Student: The target is the endoribonuclease YbeY from Alphaproteobacteria.

Target sequence: MWVPSMKVNPPSGTVAADRPKTSVAAAEGAKLKIDVIVRSRRWRQGVARVTRLCAETARRAYVVAAGDDPDAQRRDAQVSIVLTSDRAVQALNRTFRGHDQATNVLSFPVAQAPAAAPAGCPLPPRLLGDVVIAFGTTAAEAAAAGKDLGDHLRHLIVHGILHVLGYDHQTEGDAAAMERLEATILACFGVSDPYASAAEHPA

Starting binder: MTHEEQYALEAGEHLGLPVAILAMAQLGLTPEESAELRRIEREATSDDDPEMKAAFRELLERVVERRRAQ

Here is the predicted structure of the unmutated complex.
């Protein structure tokens, strides 16, 4: 079974928790263009409305994760989500990580130069990067964990979006912060915390 | 090839023209190269249009060679 993170998520029960108070608004004026590229019919067969699911999830992740970033609040951004096969991901994993095996998700951030537009000119849109997700590995992980495939896909999308935004999990502190943020975003969709067996707060 | 050039190549091979085109656009293109990339995007009939994938590969080769000479 392929696992994208340092941590294997045990199956967890659904927790009926209040979402964080609804004061979180989308960043005003900022738009995220989300290109969802479906490269395998198996994705459409396995996940109802998969393109919509990806776009909604990526947009929420961006709003929550980038809400404090002044650039995100005043610049449009663009990201691609590529729903593909284990074979395509295996080829990329070999080339860029030296591992000739499939994995569930790979993220390819575009390096961001500091904004250099002086003189009151609008900043150009940011290309964030690409999130590439393998069907077979994702489906196998969902089945092994007893998770809905769409819910597991949402988790991988959130994880990939945070990586293209510059989050990482190289230290325990960074991993914990990233995991808390993922759980917060997933809660917006009624998806239980993939990193915890403990119940969420009822409020 | 640089990491970014290799990604553009792999995107053209495995991820479809929309992803590949964005990856190549990040390499720093001349106006002539940009115009050809826009033509490829405009004329592609699918994400995997074989004629436009071939044009993309040829353009990438020229871009890589130019960047290496600089």
């Amino acid at each position: 079974m392929w696992v994208p993170s340092m941590k294997v998520n045990p199956p967890s029960g659904t927790v009926a928790a209040d979402r964080p108070k609804t004061s979180v608004a989308a960043a005003e004026g900022a738009k995220l263009k989300i290109d969802v590229i479906v490269r395998s019919r198996r994705w459409r067969q396995g996940v109802a409305r998969v393109t919509r699911l990806c776009a909604e999830t990526a947009r929420r992740a961006y709003v929550v994760a980038a809400g404090d970033d002044p650039d995100a609040q005043r610049r449009d951004a663009q990201v691609s989500i590529v729903l593909t096969s284990d074979r395509a991901v295996q080829a990329l994993n070999r080339t860029f990580r030296g591992h000739d095996q499939a994995t569930n998700v790979l993220s390819f951030p575009v390096a961001q130069a500091p904004a250099a537009a002086p003189a009151g000119c609008p900043l150009p849109p940011r290309l964030l990067g690409d999130v590439v997700i393998a069907f077979g590995t994702t489906a196998a992980e969902a089945a092994a964990a007893g998770k809905d495939l769409g819910d597991h896909l949402r988790h991988l999308i959130v994880h990939g979006i945070l990586h293209v935004l510059g989050y990482d999990h190289q230290t325990e502190g960074d991993a914990a912060a990233m995991e808390r943020l993922e759980a917060t975003i997933l809660a917006c969709f009624g998806v239980s915390d993939p990193y915890a067996s403990a119940a969420e707060h009822p409020a | 090839m640089t990491h970014e050039e290799q990604y553009a190549l792999e995107a053209g091979e495995h991820l479809g023209l929309p992803v590949a085109i964005l990856a190549m656009a990040q390499l720093g293109l001349t106006p002539e190269e940009s115009a050809e990339l826009r033509r490829i995007e405009r004329e592609a009939t699918s994400d995997d249009d074989p004629e436009m994938k071939a044009a993309f590969r040829e353009l990438l080769e020229r871009v890589v060679e130019r960047r290496r000479a600089q």

Tutor: All structures and effects on binding discussed here are computed, not measured.

Student: What does arginine in place of the binder's Leu22 do?

Tutor: It is expected to enhance affinity. Leucine, on the second helix, touches only the target's Leu127. Arginine keeps that contact and reaches the target's strands, forming a salt bridge with Asp35 and a hydrogen bond to Ser80, which probably explains the gain. This becomes the current lead.

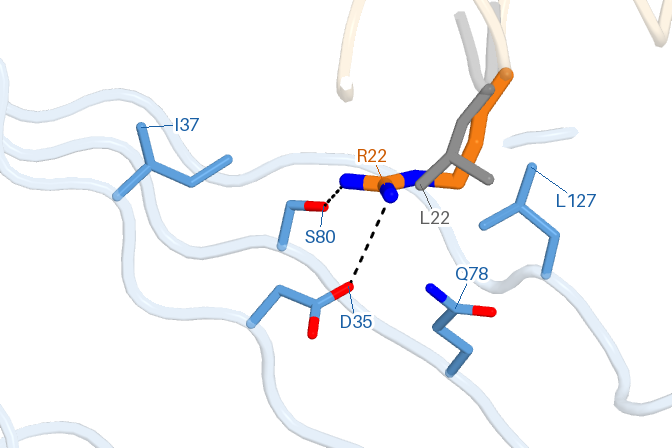
Arginine in place of Leu22 near Asp35, Ser80 and Leu127, with old side chains gray, new ones orange and target residues blue. Only one of the repeated predictions is pictured each time, with dashes for its possible hydrogen bonds; the description keeps to bonds found in a majority of the models.

Student: What about arginine in place of Gln6 and phenylalanine in place of Tyr7, on the first helix?

Tutor: The pair is predicted to be deleterious. Arginine meets the target's Thr95 and Phe96, as glutamine does. Phenylalanine stays against the target's Phe96 and Phe108 but loses Trp2 and, lacking a hydroxyl, the hydrogen bond to Asp130.

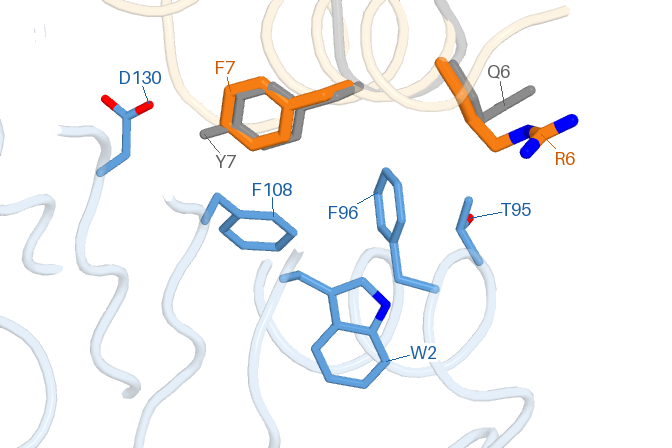
Arginine in place of Gln6 and phenylalanine in place of Tyr7, with target Thr95, Phe96, Phe108 and Asp130.

Student: And asparagine in place of Tyr7 with lysine in place of Glu10?

Tutor: That is expected to reduce affinity sharply, and no reliable bound structure emerges. The mutations remove an aromatic ring and reverse a charge beside the target's Leu92, Thr95 and Phe96. Either could be responsible.

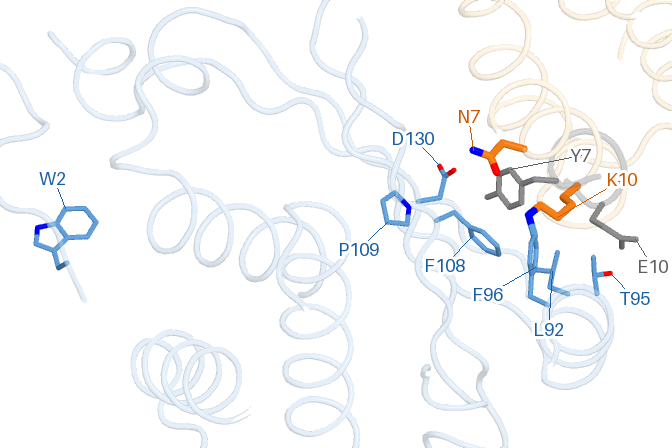
Asparagine in place of Tyr7 and lysine in place of Glu10, with target Leu92, Thr95, Phe96 and Phe108.

Student: Suppose the only mutation is arginine in place of Gln6.

Tutor: It is predicted to be neutral, so the current lead stays. Both long side chains lie against the target's Thr95 and Phe96, though binder Glu10 loses a hydrogen bond to Thr95. This points to phenylalanine at position 7 as the earlier pair's likely problem.

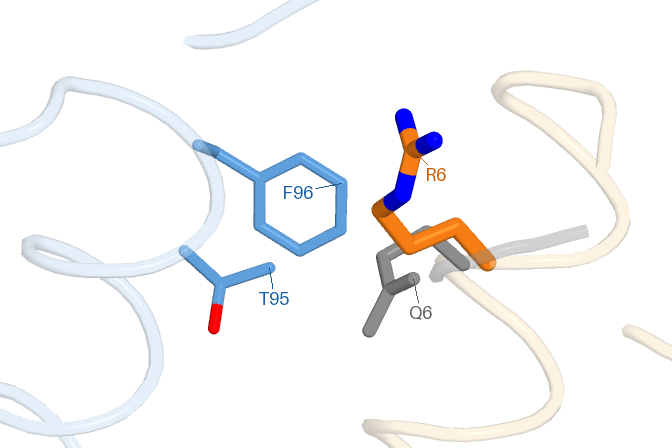
Arginine in place of Gln6, beside target Thr95 and Phe96.

Student: How does phenylalanine in place of Glu10 fare with alanine in place of Leu15?

Tutor: They are predicted to be very damaging, leaving the binder's placement uncertain. In the current lead, Leu15 nestles against the target's Leu92 and Val132. Shrinking it while adding a bulky ring nearby may spoil the first helix's fit.

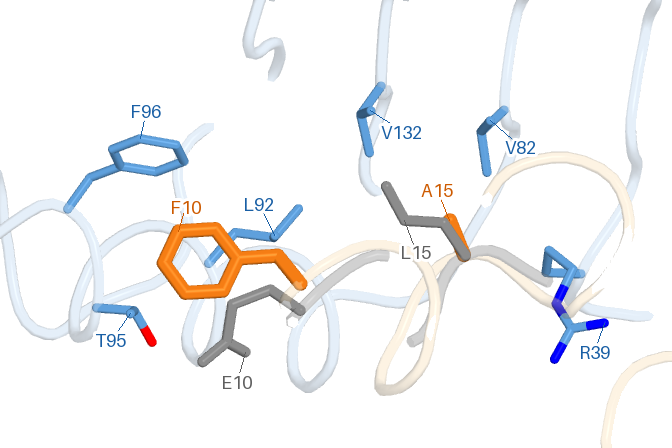
Phenylalanine in place of Glu10 and alanine in place of Leu15, with target Leu92, Phe96 and Val132.

Student: What if we take asparagine in place of Gln6 and phenylalanine in place of Leu15?

Tutor: This round is expected to reduce affinity greatly. The shorter asparagine keeps the target's Phe96 but misses Thr95. Phenylalanine retains the target's Leu92 and Val132 and adds Val82, so the contacts hardly explain so large a drop.

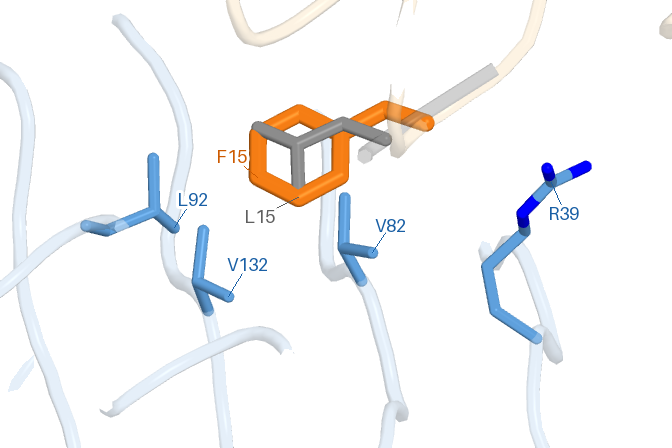
Phenylalanine in place of Leu15, among target Val82, Leu92 and Val132.

Student: And alanine in place of Leu15 by itself?

Tutor: That is predicted to be deleterious. Alanine touches the target's Val82 but loses Leu92 and Val132, and neighboring contacts shift, with binder Glu10 also leaving Leu92. A methyl group seems too small for this hydrophobic patch.

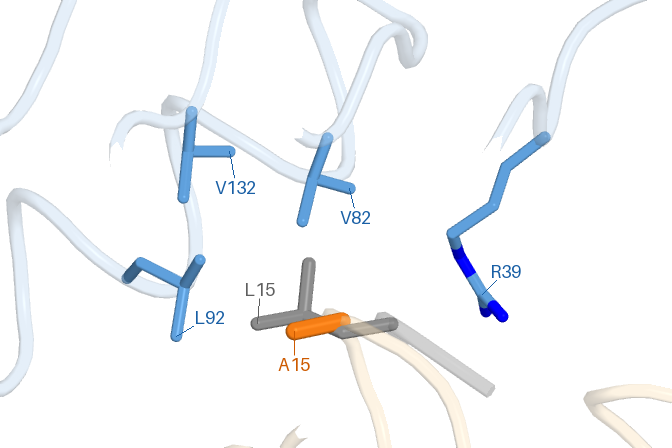
Alanine in place of Leu15, near target Val82, Leu92 and Val132.

Student: What happens with tryptophan in place of Asp48, in a binder loop?

Tutor: It is expected to reduce affinity. Aspartate forms a salt bridge with the target's Arg39, whereas tryptophan merely rests against it. The binder's Lys53 also comes near that arginine, so repulsion may replace attraction.

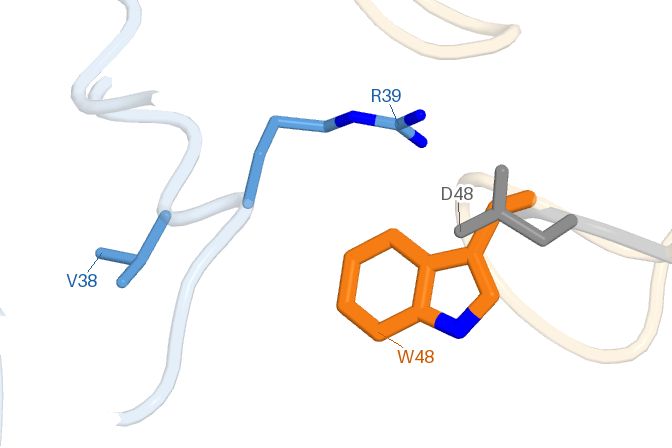
Tryptophan in place of Asp48, beside target Val38 and Arg39.

Student: How about glutamate in place of Leu15 and lysine in place of Arg22?

Tutor: Together they are predicted to be highly damaging, with no trustworthy binding arrangement. Glutamate would put a charge on a hydrophobic surface. Lysine stays positive but may not span the target's Asp35 and Ser80 as arginine does.

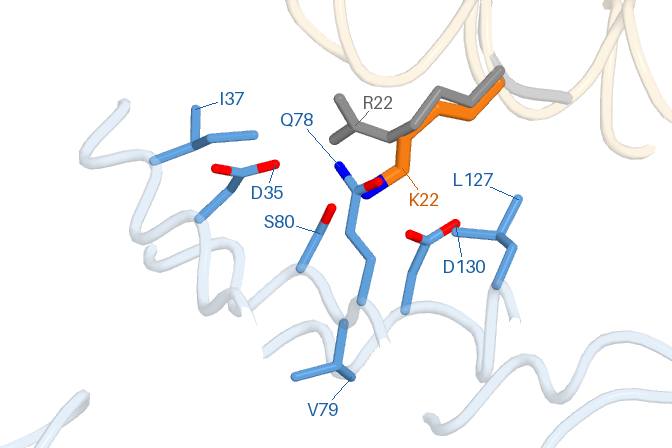
Lysine in place of Arg22, laid onto the earlier design's pose near target Asp35, Ser80 and Leu127.

Student: Next, proline in place of Glu10 and leucine in place of Val19?

Tutor: The combination is predicted to be strongly deleterious, and how it would dock is unclear. Proline could distort the first helix. Val19, on the second, only grazes the target's Ile37, Val82 and Asp130, and leucine's effect there cannot be separated out.

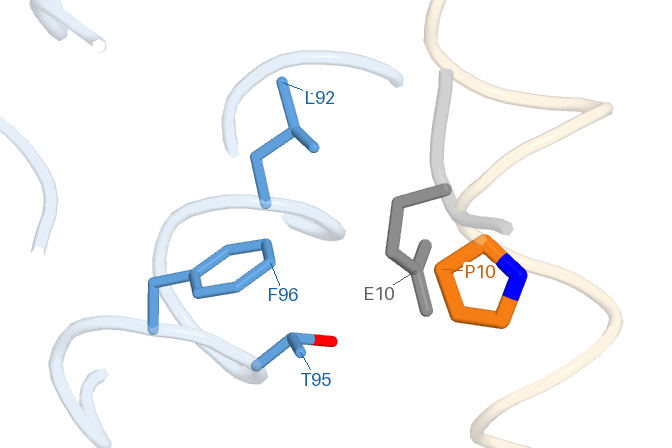
Proline in place of Glu10, laid onto the earlier design's pose near target Leu92, Thr95 and Phe96.

Student: What of glutamine in place of Glu10 with glutamate in place of Leu15?

Tutor: Affinity is expected to fall steeply, again without a dependable complex. Glutamine is a modest change, so I suspect the cost of burying glutamate against the target's Leu92 and Val132, though neither mutation is isolated.

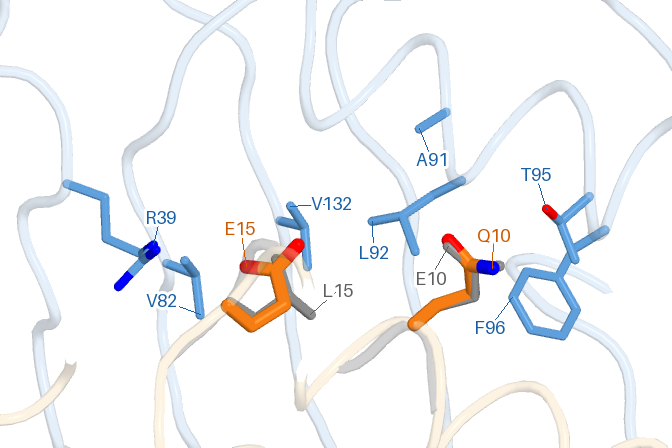
Glutamine in place of Glu10 and glutamate in place of Leu15, laid onto the earlier design's pose near target Leu92, Thr95 and Val132.

Student: And isoleucine in place of Glu4 with arginine in place of Ala23?

Tutor: This round is predicted to be beneficial. Position 4, on the first helix, gives up its contact with the target's Trp2. On the second helix, alanine has no stable partner, but arginine forms a salt bridge with the target's Asp130, hydrogen bonds to the backbone of Phe108 and leans against Val110. Both mutations join Arg22 in the current lead.

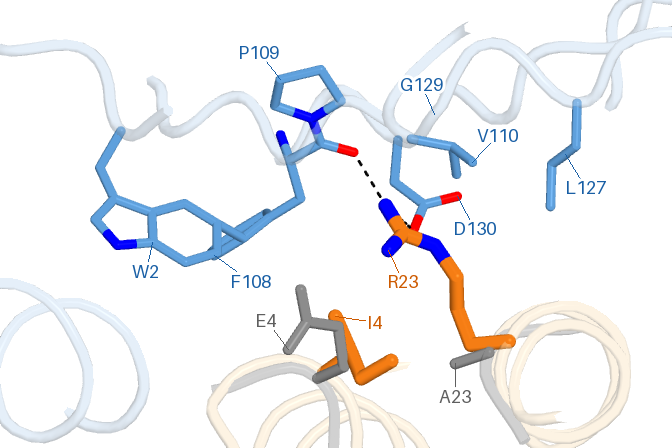
Isoleucine in place of Glu4 and arginine in place of Ala23, with target Trp2, Phe108, Val110 and Asp130.

Student: What does valine in place of Arg22 do?

Tutor: It is predicted to be damaging. Valine keeps the target's Leu127 but loses Asp35, Gln78 and Ser80. As with the original leucine, hydrophobic contact alone seems a poor substitute for arginine's reach and charge.

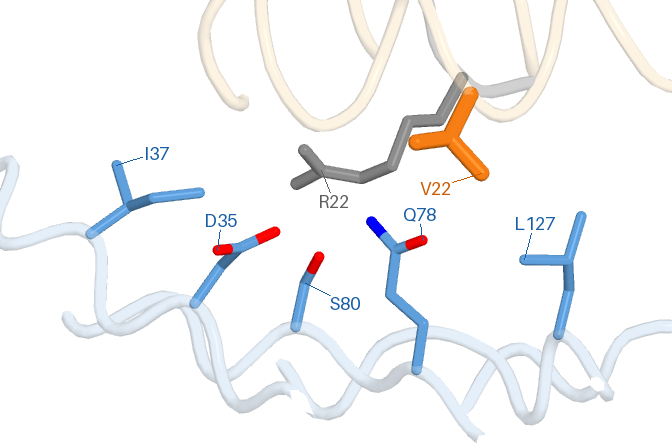
Valine in place of Arg22, near target Asp35, Gln78, Ser80 and Leu127.

Student: And tyrosine in place of both Arg22 and Arg23?

Tutor: That is expected to reduce affinity severely, and the binder finds no convincing position. Uncharged rings cannot form salt bridges with the target's Asp35 and Asp130, and may also fit badly.

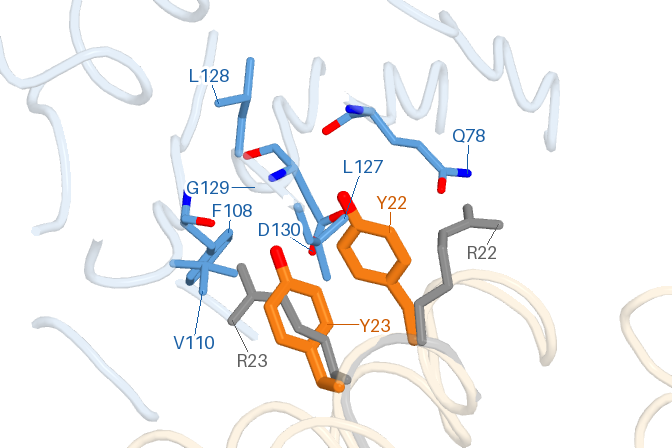
Tyrosine in place of Arg22 and Arg23, laid onto the earlier design's pose near target Gln78, Phe108, Leu127 and Asp130.

Student: What about serine in place of Arg23?

Tutor: The mutation is predicted to be deleterious. Serine loses the target's Phe108, Val110 and Asp130, and contacts gained along the first helix apparently do not compensate. Since Ile4 is still present, this supports Arg23 as a source of the earlier gain.

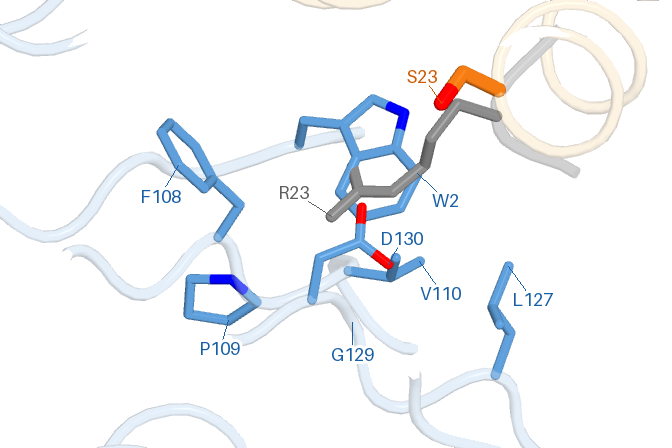
Serine in place of Arg23, near target Phe108, Val110 and Asp130.

Student: How does phenylalanine in place of Leu15 do alongside glutamate in place of Asp48?

Tutor: They are predicted to be very damaging. Glutamate preserves the salt bridge to the target's Arg39. Phenylalanine again adds the target's Val82, but binder Glu10 and His14 lose contact with target Thr95 and Ala91, respectively. The ring may wedge the first helix away, though it never appears as a lone mutation.

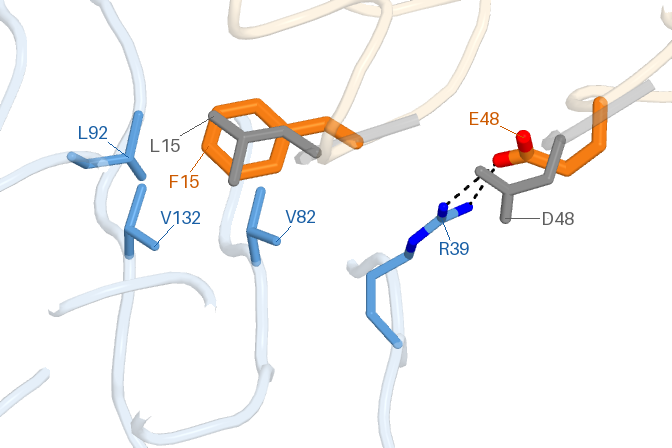
Phenylalanine in place of Leu15 and glutamate in place of Asp48, with target Arg39, Val82, Leu92 and Val132.

Student: And tryptophan in place of Tyr7 with asparagine in place of Asp47?

Tutor: A large reduction in affinity is expected. Tryptophan keeps tyrosine's partners, including the hydrogen bond to the target's Asp130, and adds Leu92. In the binder's loop, asparagine removes a negative charge and a faint contact with the target's Arg39. These contacts leave the size of the drop unexplained.

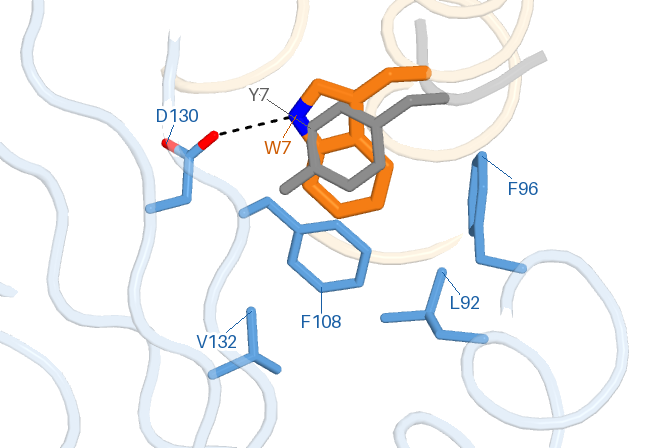
Tryptophan in place of Tyr7, among target Leu92, Phe96, Phe108 and Asp130.

Student: Which design comes out best overall?

Tutor: The current lead, carrying Ile4, Arg22 and Arg23. It is predicted to bind better than the starting design, with a confidently modelled interface.

Its sequence: MTHIEQYALEAGEHLGLPVAIRRMAQLGLTPEESAELRRIEREATSDDDPEMKAAFRELLERVVERRRAQ

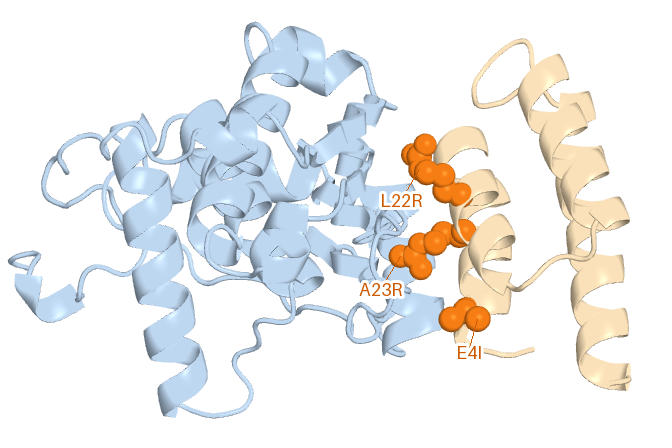
The final complex, with the target pale blue, the binder pale orange and side chains that differ from the start as orange spheres.

Student: So what does this target want from a binder?

Tutor: The predictions favor long, positive side chains on the second helix: Arg22 for the target's Asp35 and Ser80, and Arg23 for its Asp130 and Phe108 backbone. In the loop, they favor a negative charge at position 48, facing the target's Arg39.

On the first helix, they favor Tyr7, with its ring against the target's Phe96 and Phe108 and its hydroxyl bonded to Asp130, and a medium-sized hydrophobic residue, Leu15, against the target's Leu92 and Val132. Position 6 accepts glutamine or arginine. His14, which hydrogen bonds through the backbone with the target's Arg39, is never varied. Glu10 looks worth keeping, though it changes only in pairs.

The predictions argue against short, uncharged side chains at 22 or 23, losing the charge at 48, and shrinking Leu15. Less certainly, they disfavor bulk or charge at 15 and proline within the first helix. Extra contacts alone do not guarantee better predicted affinity.